Designing a minibinder against a GerMN domain-containing protein

How can a small helical protein grip a surface where methionine, leucine and proline lie among polar side chains, arginines and exposed backbone? It must cover the greasy parts without leaving buried polar groups unpartnered. Here that surface belongs to a GerMN domain-containing protein from Thermomonosporaceae, and the binder has 66 residues.

Target: MRRPRGIAPIMVAALLAAGCGIRPTGVVGAGDRPTVGARTGPITVYLVQGDLLVQSVRPGLPGHPYHALTQLGMPPTAHERARGLHSEIPVRSIVARADRHRPDEVSFEVEGDMITLRGLRRRGWTRLAQGQVVCTAAAIPGIAQVTLLFDDGSGAFLVCDNFSDLLSGPA

Starting binder: DPEYYYNLARGYYEYYVLDGQSDITDEEIELVEETFRQAFKYTTDPEERRLLEKWYREFREFVRRR

A model of the two together, with the target as the first chain:
Amino acid sequence: MRRPRGIAPIMVAALLAAGCGIRPTGVVGAGDRPTVGARTGPITVYLVQGDLLVQSVRPGLPGHPYHALTQLGMPPTAHERARGLHSEIPVRSIVARADRHRPDEVSFEVEGDMITLRGLRRRGWTRLAQGQVVCTAAAIPGIAQVTLLFDDGSGAFLVCDNFSDLLSGPA
Amino acid sequence: DPEYYYNLARGYYEYYVLDGQSDITDEEIELVEETFRQAFKYTTDPEERRLLEKWYREFREFVRRR
């Protein structure tokens, strides 16, 4: 029994046949019962260690190549925190094609090799936080550039190299 | 990797609940349920367990509404 409130009006837009076209065929690694197929491909997220952007690898979701961005909106794991990693992302979620406005939410859309993030409040998005989302998005296969659209009407076209001074400088 | 299932469970939560999928098959439900079961088995951090409980509750609500 479905409640008509919540996500229902926006979920009607998922009448697009592709709503369930790419279902997760998640691979549960070498667990107790290997009843699933191959492992999920890894994703890379950029977190912050001190003043630098540092990669962390997490499992991906089959059929959802842009999963890295939604994962970045979640808190660092206990293992990541034990490595001294934190996140400066100032929102509690980053979601694909968000259908309703929430003041602490960022949405993204994908067009070709570009990802556009919307709903960034100018205040609170430090350069490290911007580097986290831009470098995380740019690490997704097939993505070449990122557009950030701020709530004051400003925006920027960026690539991860714009943050090269924040990457741990491998000598 | 002790966080493999924890991260996978949060990924399924994001995909079905936060991204707002309109449907889920019985096979997909079984996969997500097993993933959460494994995540609960291997996750010891109290904050991560609390998050798993929240995510699983919300996932169950999503399944109930289908």

All structures and outcomes are computed rather than measured, each effect coming from a comparison of scores for predicted interfaces. Every mutant is made from the running best and judged against it, and substitutions are always in the binder.

Problem: What does Trp55Tyr do in helix 3?

Solution: Predicted affinity is far higher, and the substitution is kept. Either ring rests against target Met74, but the pose shifts and binder Tyr15 leaves target Leu61. The smaller ring may let the binder settle better, though the contacts alone do not explain the gain.

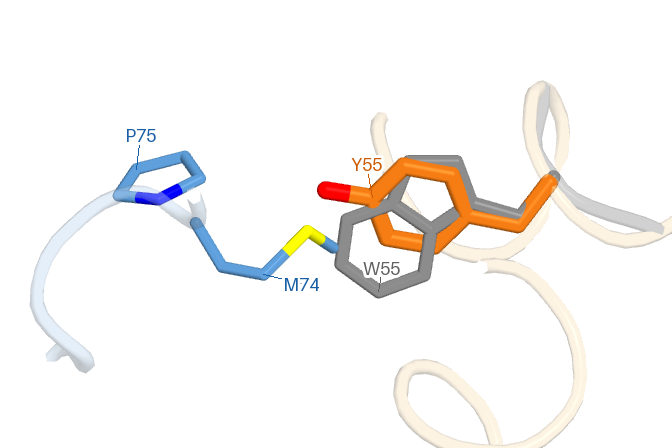
Trp55Tyr beside target Met74 and Pro75, with the old side chain gray, the new one orange and target residues blue. Here and below, any dashes link polar atoms that lie close in one sampled model; some don't hold up in repeat predictions, and the text doesn't count them.

Problem: How does Glu3Ala, early in helix 1, fare?

Solution: It is predicted to bind worse and is dropped. Glutamate hydrogen-bonds to target Thr77 and the backbone of Ala78 and His79, whereas alanine only grazes His79. The binder shifts and its Pro2 meets His79, apparently too little to replace those bonds.

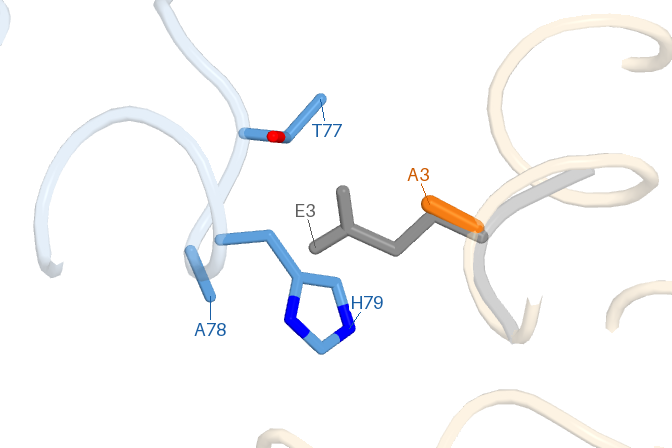
Glu3Ala with target Thr77, Ala78 and His79.

Problem: What follows from Gly11Asp + Asp19Glu, both in helix 1?

Solution: The mutant is far inferior by the score and is discarded. Beforehand, Gly11 brushes target Leu61, His67 and Gln71, while Asp19 lies against target Arg97 and forms a backbone hydrogen bond with it. Afterwards, the binder cannot be placed reliably, so no new contacts can be read.

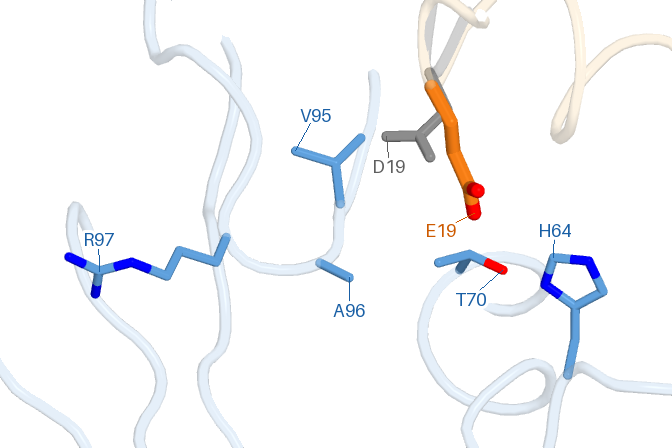
Asp19Glu with target His64, Thr70 and Arg97.

Problem: And Gly11Asp alone?

Solution: This too is predicted to bind far worse and is set aside. Again no trustworthy pose emerges, so replacing this glycine with a charged side chain suffices to do the damage in the present background.

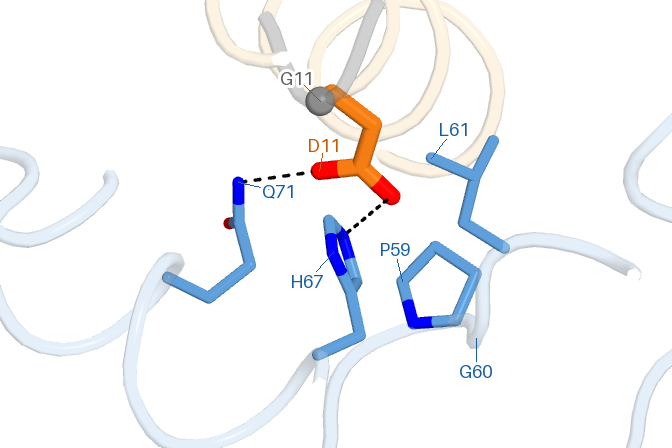
Gly11Asp with target Leu61, His67 and Gln71.

Problem: What is the effect of Arg10Gln in helix 1?

Solution: The modelled interaction gets weaker, so arginine stays. Although close to the like charge of target Arg58, it touches Met74 and hydrogen-bonds to the Pro75 backbone. Glutamine keeps Met74 but bonds to target Gln71 instead, suggesting that the backbone bond outweighs any repulsion.

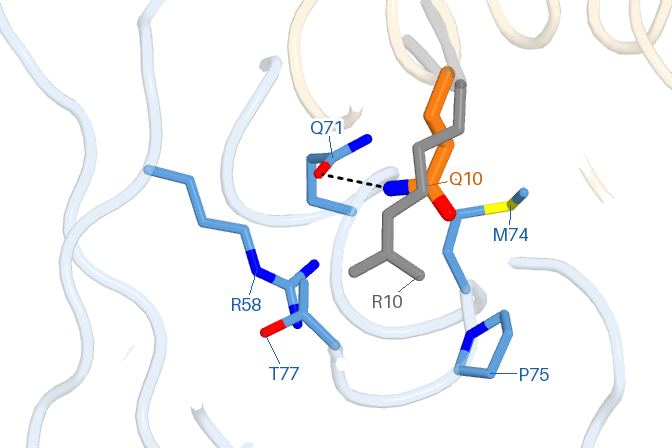
Arg10Gln with target Arg58, Gln71, Met74 and Pro75.

Problem: One helical turn along, what does Glu14Ile bring?

Solution: It is predicted to bind better and joins Tyr55 in the running best. Glutamate touches and hydrogen-bonds to target Thr70. In a shifted pose, isoleucine gives up that bond but covers Thr70, Gln71 and Met74, so this patch seems to prefer nonpolar bulk.

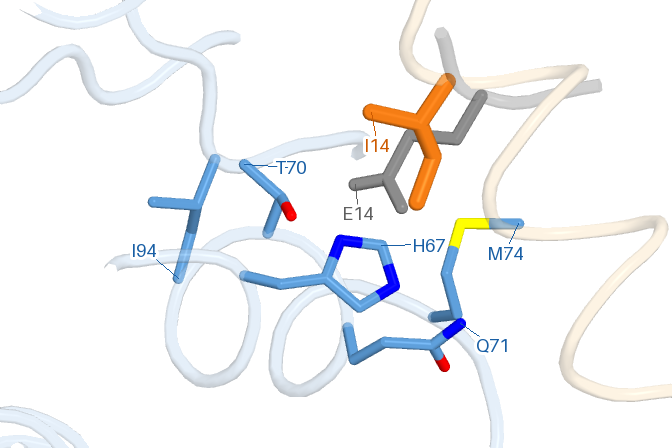
Glu14Ile with target Thr70, Gln71 and Met74.

Problem: How does Asn7Leu in helix 1 compare?

Solution: Predicted affinity is about the same, and asparagine remains. Both residues touch target Pro59 and make a backbone hydrogen bond to Gln71. Leucine adds target Arg58 and Thr77, but binder Tyr6 and Leu31 lose target Thr77 and Thr35, respectively, perhaps cancelling the gain.

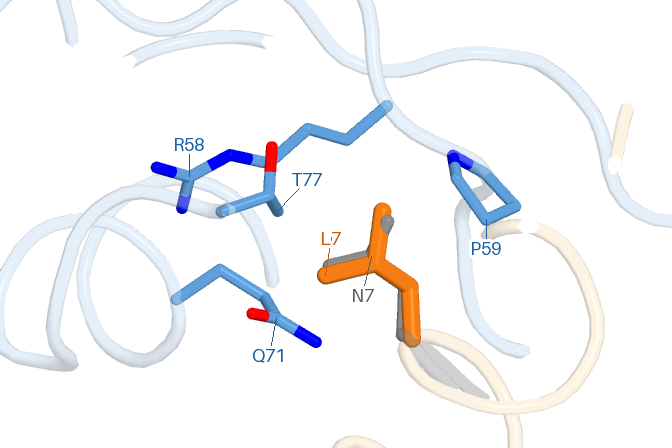
Asn7Leu with target Arg58, Pro59, Gln71 and Thr77.

Problem: What happens with Ile14Val + Tyr55Lys?

Solution: The pair is inferior by the score and is not kept. Valine holds target Thr70 and Met74 but misses Gln71, lysine scarcely reaches Met74, and binder Tyr13 loses that methionine. Thinner nonpolar cover is a likely cause, though neither substitution is tested alone.

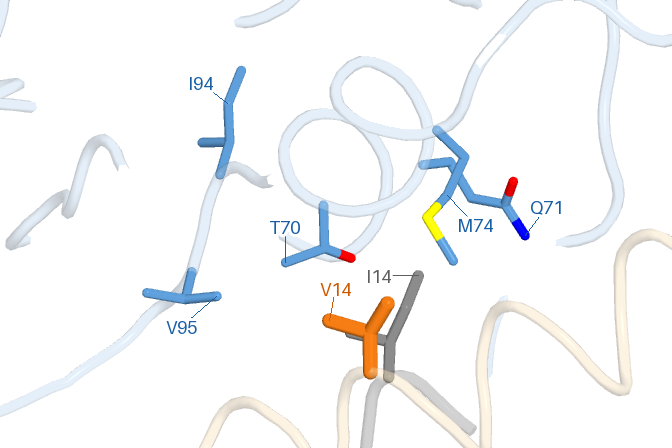
Ile14Val with target Thr70, Gln71 and Met74.

Problem: Back near the amino terminus, what about Glu3Tyr?

Solution: Predicted affinity is far lower, so glutamate stays. The ring leans on target His79 but makes none of glutamate's hydrogen bonds, and binder Leu31 loses target Thr35. Together with alanine, this suggests that the position needs a well-placed acceptor more than bulk.

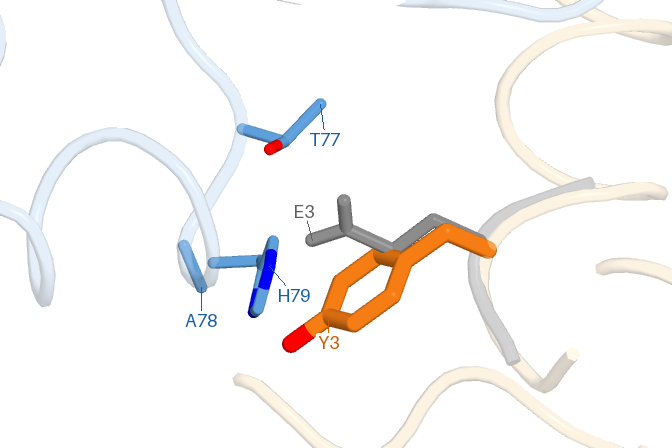
Glu3Tyr with target Thr77, Ala78 and His79.

Problem: What does the charge reversal Glu48Lys do in helix 3?

Solution: The mutant is predicted to bind worse and is dropped. Glutamate sits against target Thr77 and Ala78, hydrogen-bonding to the latter's backbone. Lysine, a donor rather than an acceptor, finds no lasting partner, and the binder adopts a different pose.

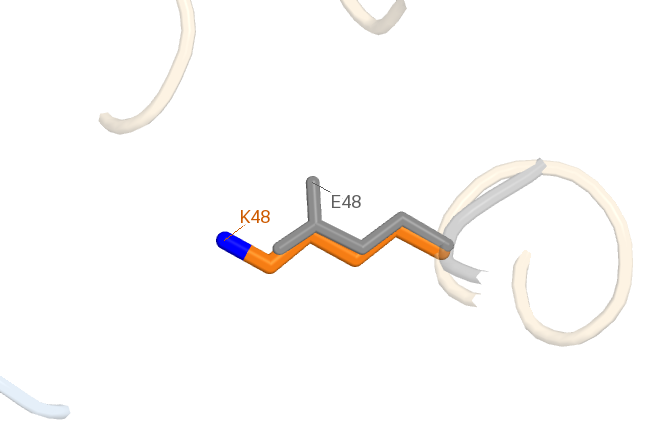
Glu48Lys, with no target residue near enough to draw.

Problem: How does the branched side chain of Asn7Ile fare?

Solution: The modelled interaction is essentially unchanged, and the running best stands. Like leucine, isoleucine adds target Arg58 and Thr77 while binder Tyr6 and Leu31 lose their contacts there and at Thr35. The pose shifts and binder Leu18 gains a backbone hydrogen bond to target Arg100, without net benefit.

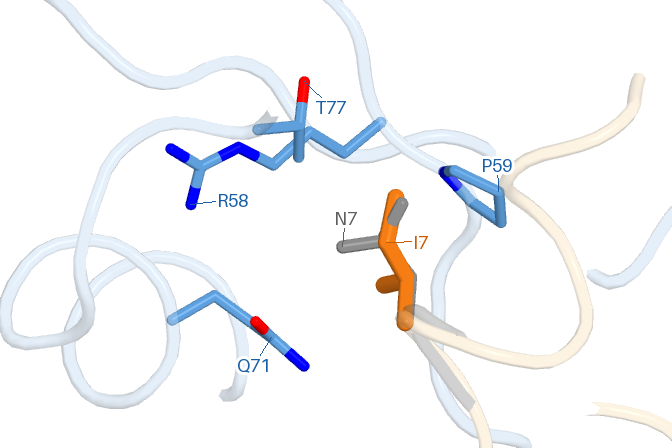
Asn7Ile with target Arg58, Pro59, Gln71 and Thr77.

Problem: What does Gly11Asp + Asp19Glu do to the present running best?

Solution: Now the pair is superior by the score, and both are carried forward. Where glycine made only glancing contact, Asp11 rests on target Gly60 and Leu61 and hydrogen-bonds to Gln71. Asp19 merely skirted target Val95 to Arg97, whereas Glu19 touches and hydrogen-bonds to His67. As the pose shifts, binder Tyr15 and Asp23 engage target Arg33, while binder Glu3 and Tyr6 stop packing against target Thr77.

Only Glu14Ile separates this mutant from the earlier attempt. Positions 11 and 14 lie a turn apart, so removing one acid plausibly makes room for another. The gain cannot be divided between the two new substitutions.

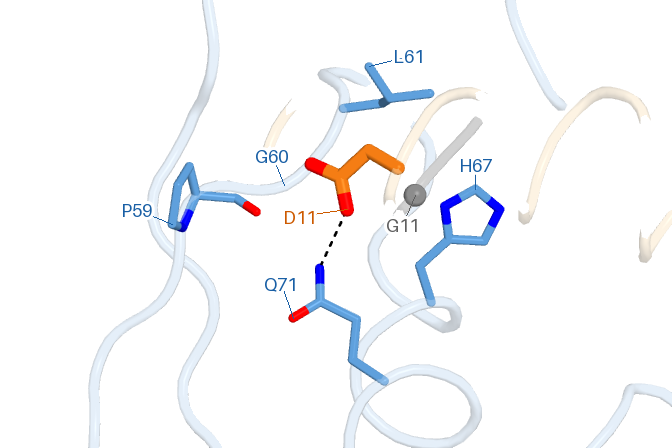
Gly11Asp with target Gly60, Leu61 and Gln71.

Problem: What comes of Asp45Leu, in the loop before helix 3?

Solution: Predicted affinity is lower, and aspartate is retained. Leucine still touches target Ala78 but cannot form the salt bridge with Arg81, which probably explains the decline. Binder Glu19 also loses its packing with target His67, and new contacts early in helix 1 do not compensate.

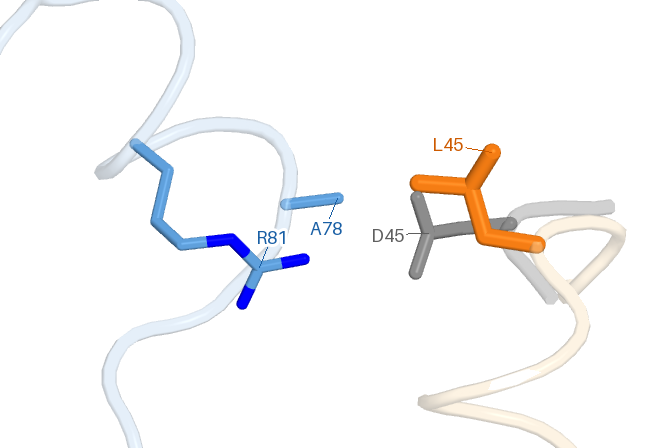
Asp45Leu with target Ala78 and Arg81.

Problem: How does Arg10Lys, which keeps the charge, compare?

Solution: The modelled interaction gets much weaker, so arginine remains. Lysine stays against target Met74 and near Arg58 but lacks the bond to the Pro75 backbone, seemingly keeping the repulsion without the reward. Elsewhere, binder Asp23 loses a salt bridge with target Arg33, and binder Glu19 its packing with target His67.

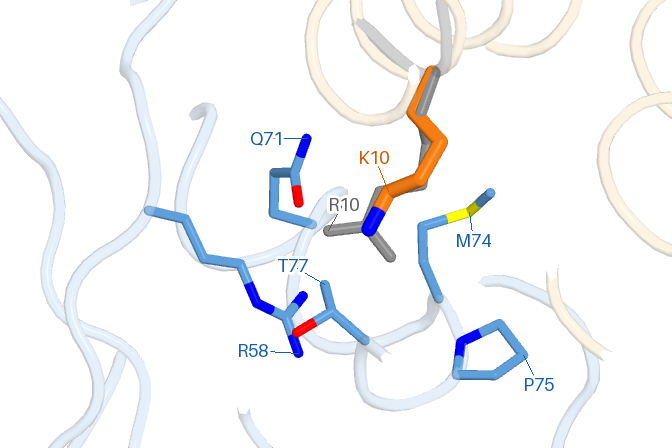
Arg10Lys with target Arg58, Met74 and Pro75.

Problem: What results from Glu19Trp + Asp45Gly?

Solution: It is predicted to bind far worse and is discarded. Tryptophan trades target His67 for Tyr66, Ala96 and Phe108, while glycine gives up Ala78 and Arg81. In the shifted pose, binder Tyr15 leaves target Arg33 and binder Glu48 leaves target Ala78. Lost polar anchors may be responsible, but neither substitution can be singled out.

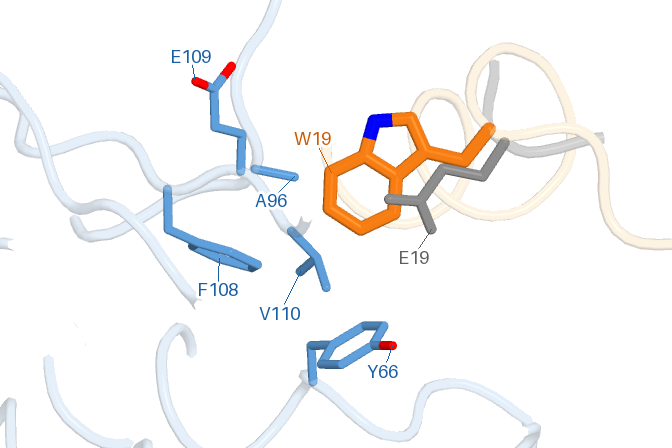
Glu19Trp with target Tyr66, Ala96 and Phe108.

Problem: What does Glu48Tyr do?

Solution: It is far inferior by the score, and glutamate stays. Like lysine, tyrosine loses the hold on target Ala78 and its backbone, makes no stable contact, and leaves the binder in another pose. Glutamate therefore appears to help fix the binder's orientation.

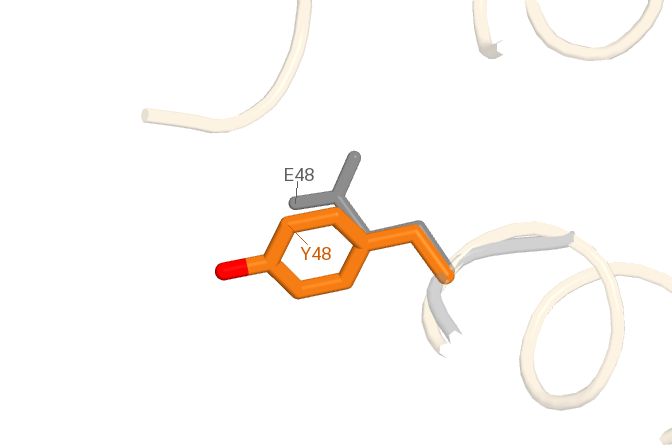
Glu48Tyr, with no target residue near enough to draw.

The overall best is Gly11Asp + Glu14Ile + Asp19Glu + Trp55Tyr, which has a confidently modelled interface and is predicted to bind far better than the start.

Final binder: DPEYYYNLARDYYIYYVLEGQSDITDEEIELVEETFRQAFKYTTDPEERRLLEKYYREFREFVRRR

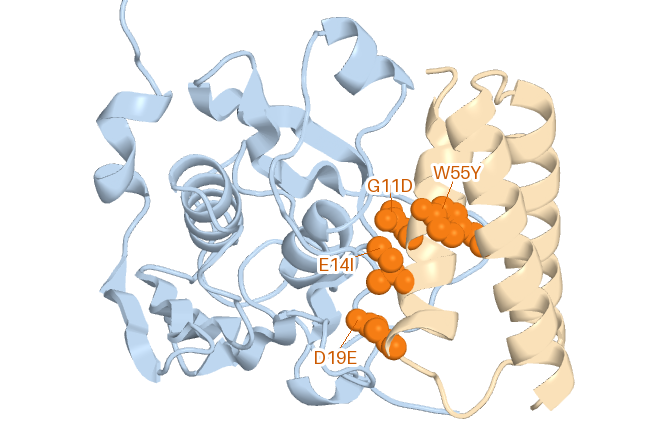
The whole final complex, target pale blue and binder pale orange, with side chains that differ from the start as orange spheres.

What, then, does this target want? The predictions favor nonpolar cover around its Met74, supplied by binder Ile14, Tyr55 and Tyr13, and polar anchors nearby. Binder Glu3 and Glu48 bond to the target backbone around Ala78, binder Arg10 reaches the backbone of target Pro75, and binder Asp45 pairs with target Arg81. Binder Asp11 and Glu19, facing target Gln71 and His67, are favored together once Ile14 is present, while binder position 7 accepts asparagine, leucine or isoleucine about equally. The predictions disfavor combining Asp11 with Glu14, thinning the cover on the methionine, and trading the polar anchors for bulk or even for another side chain of the same charge.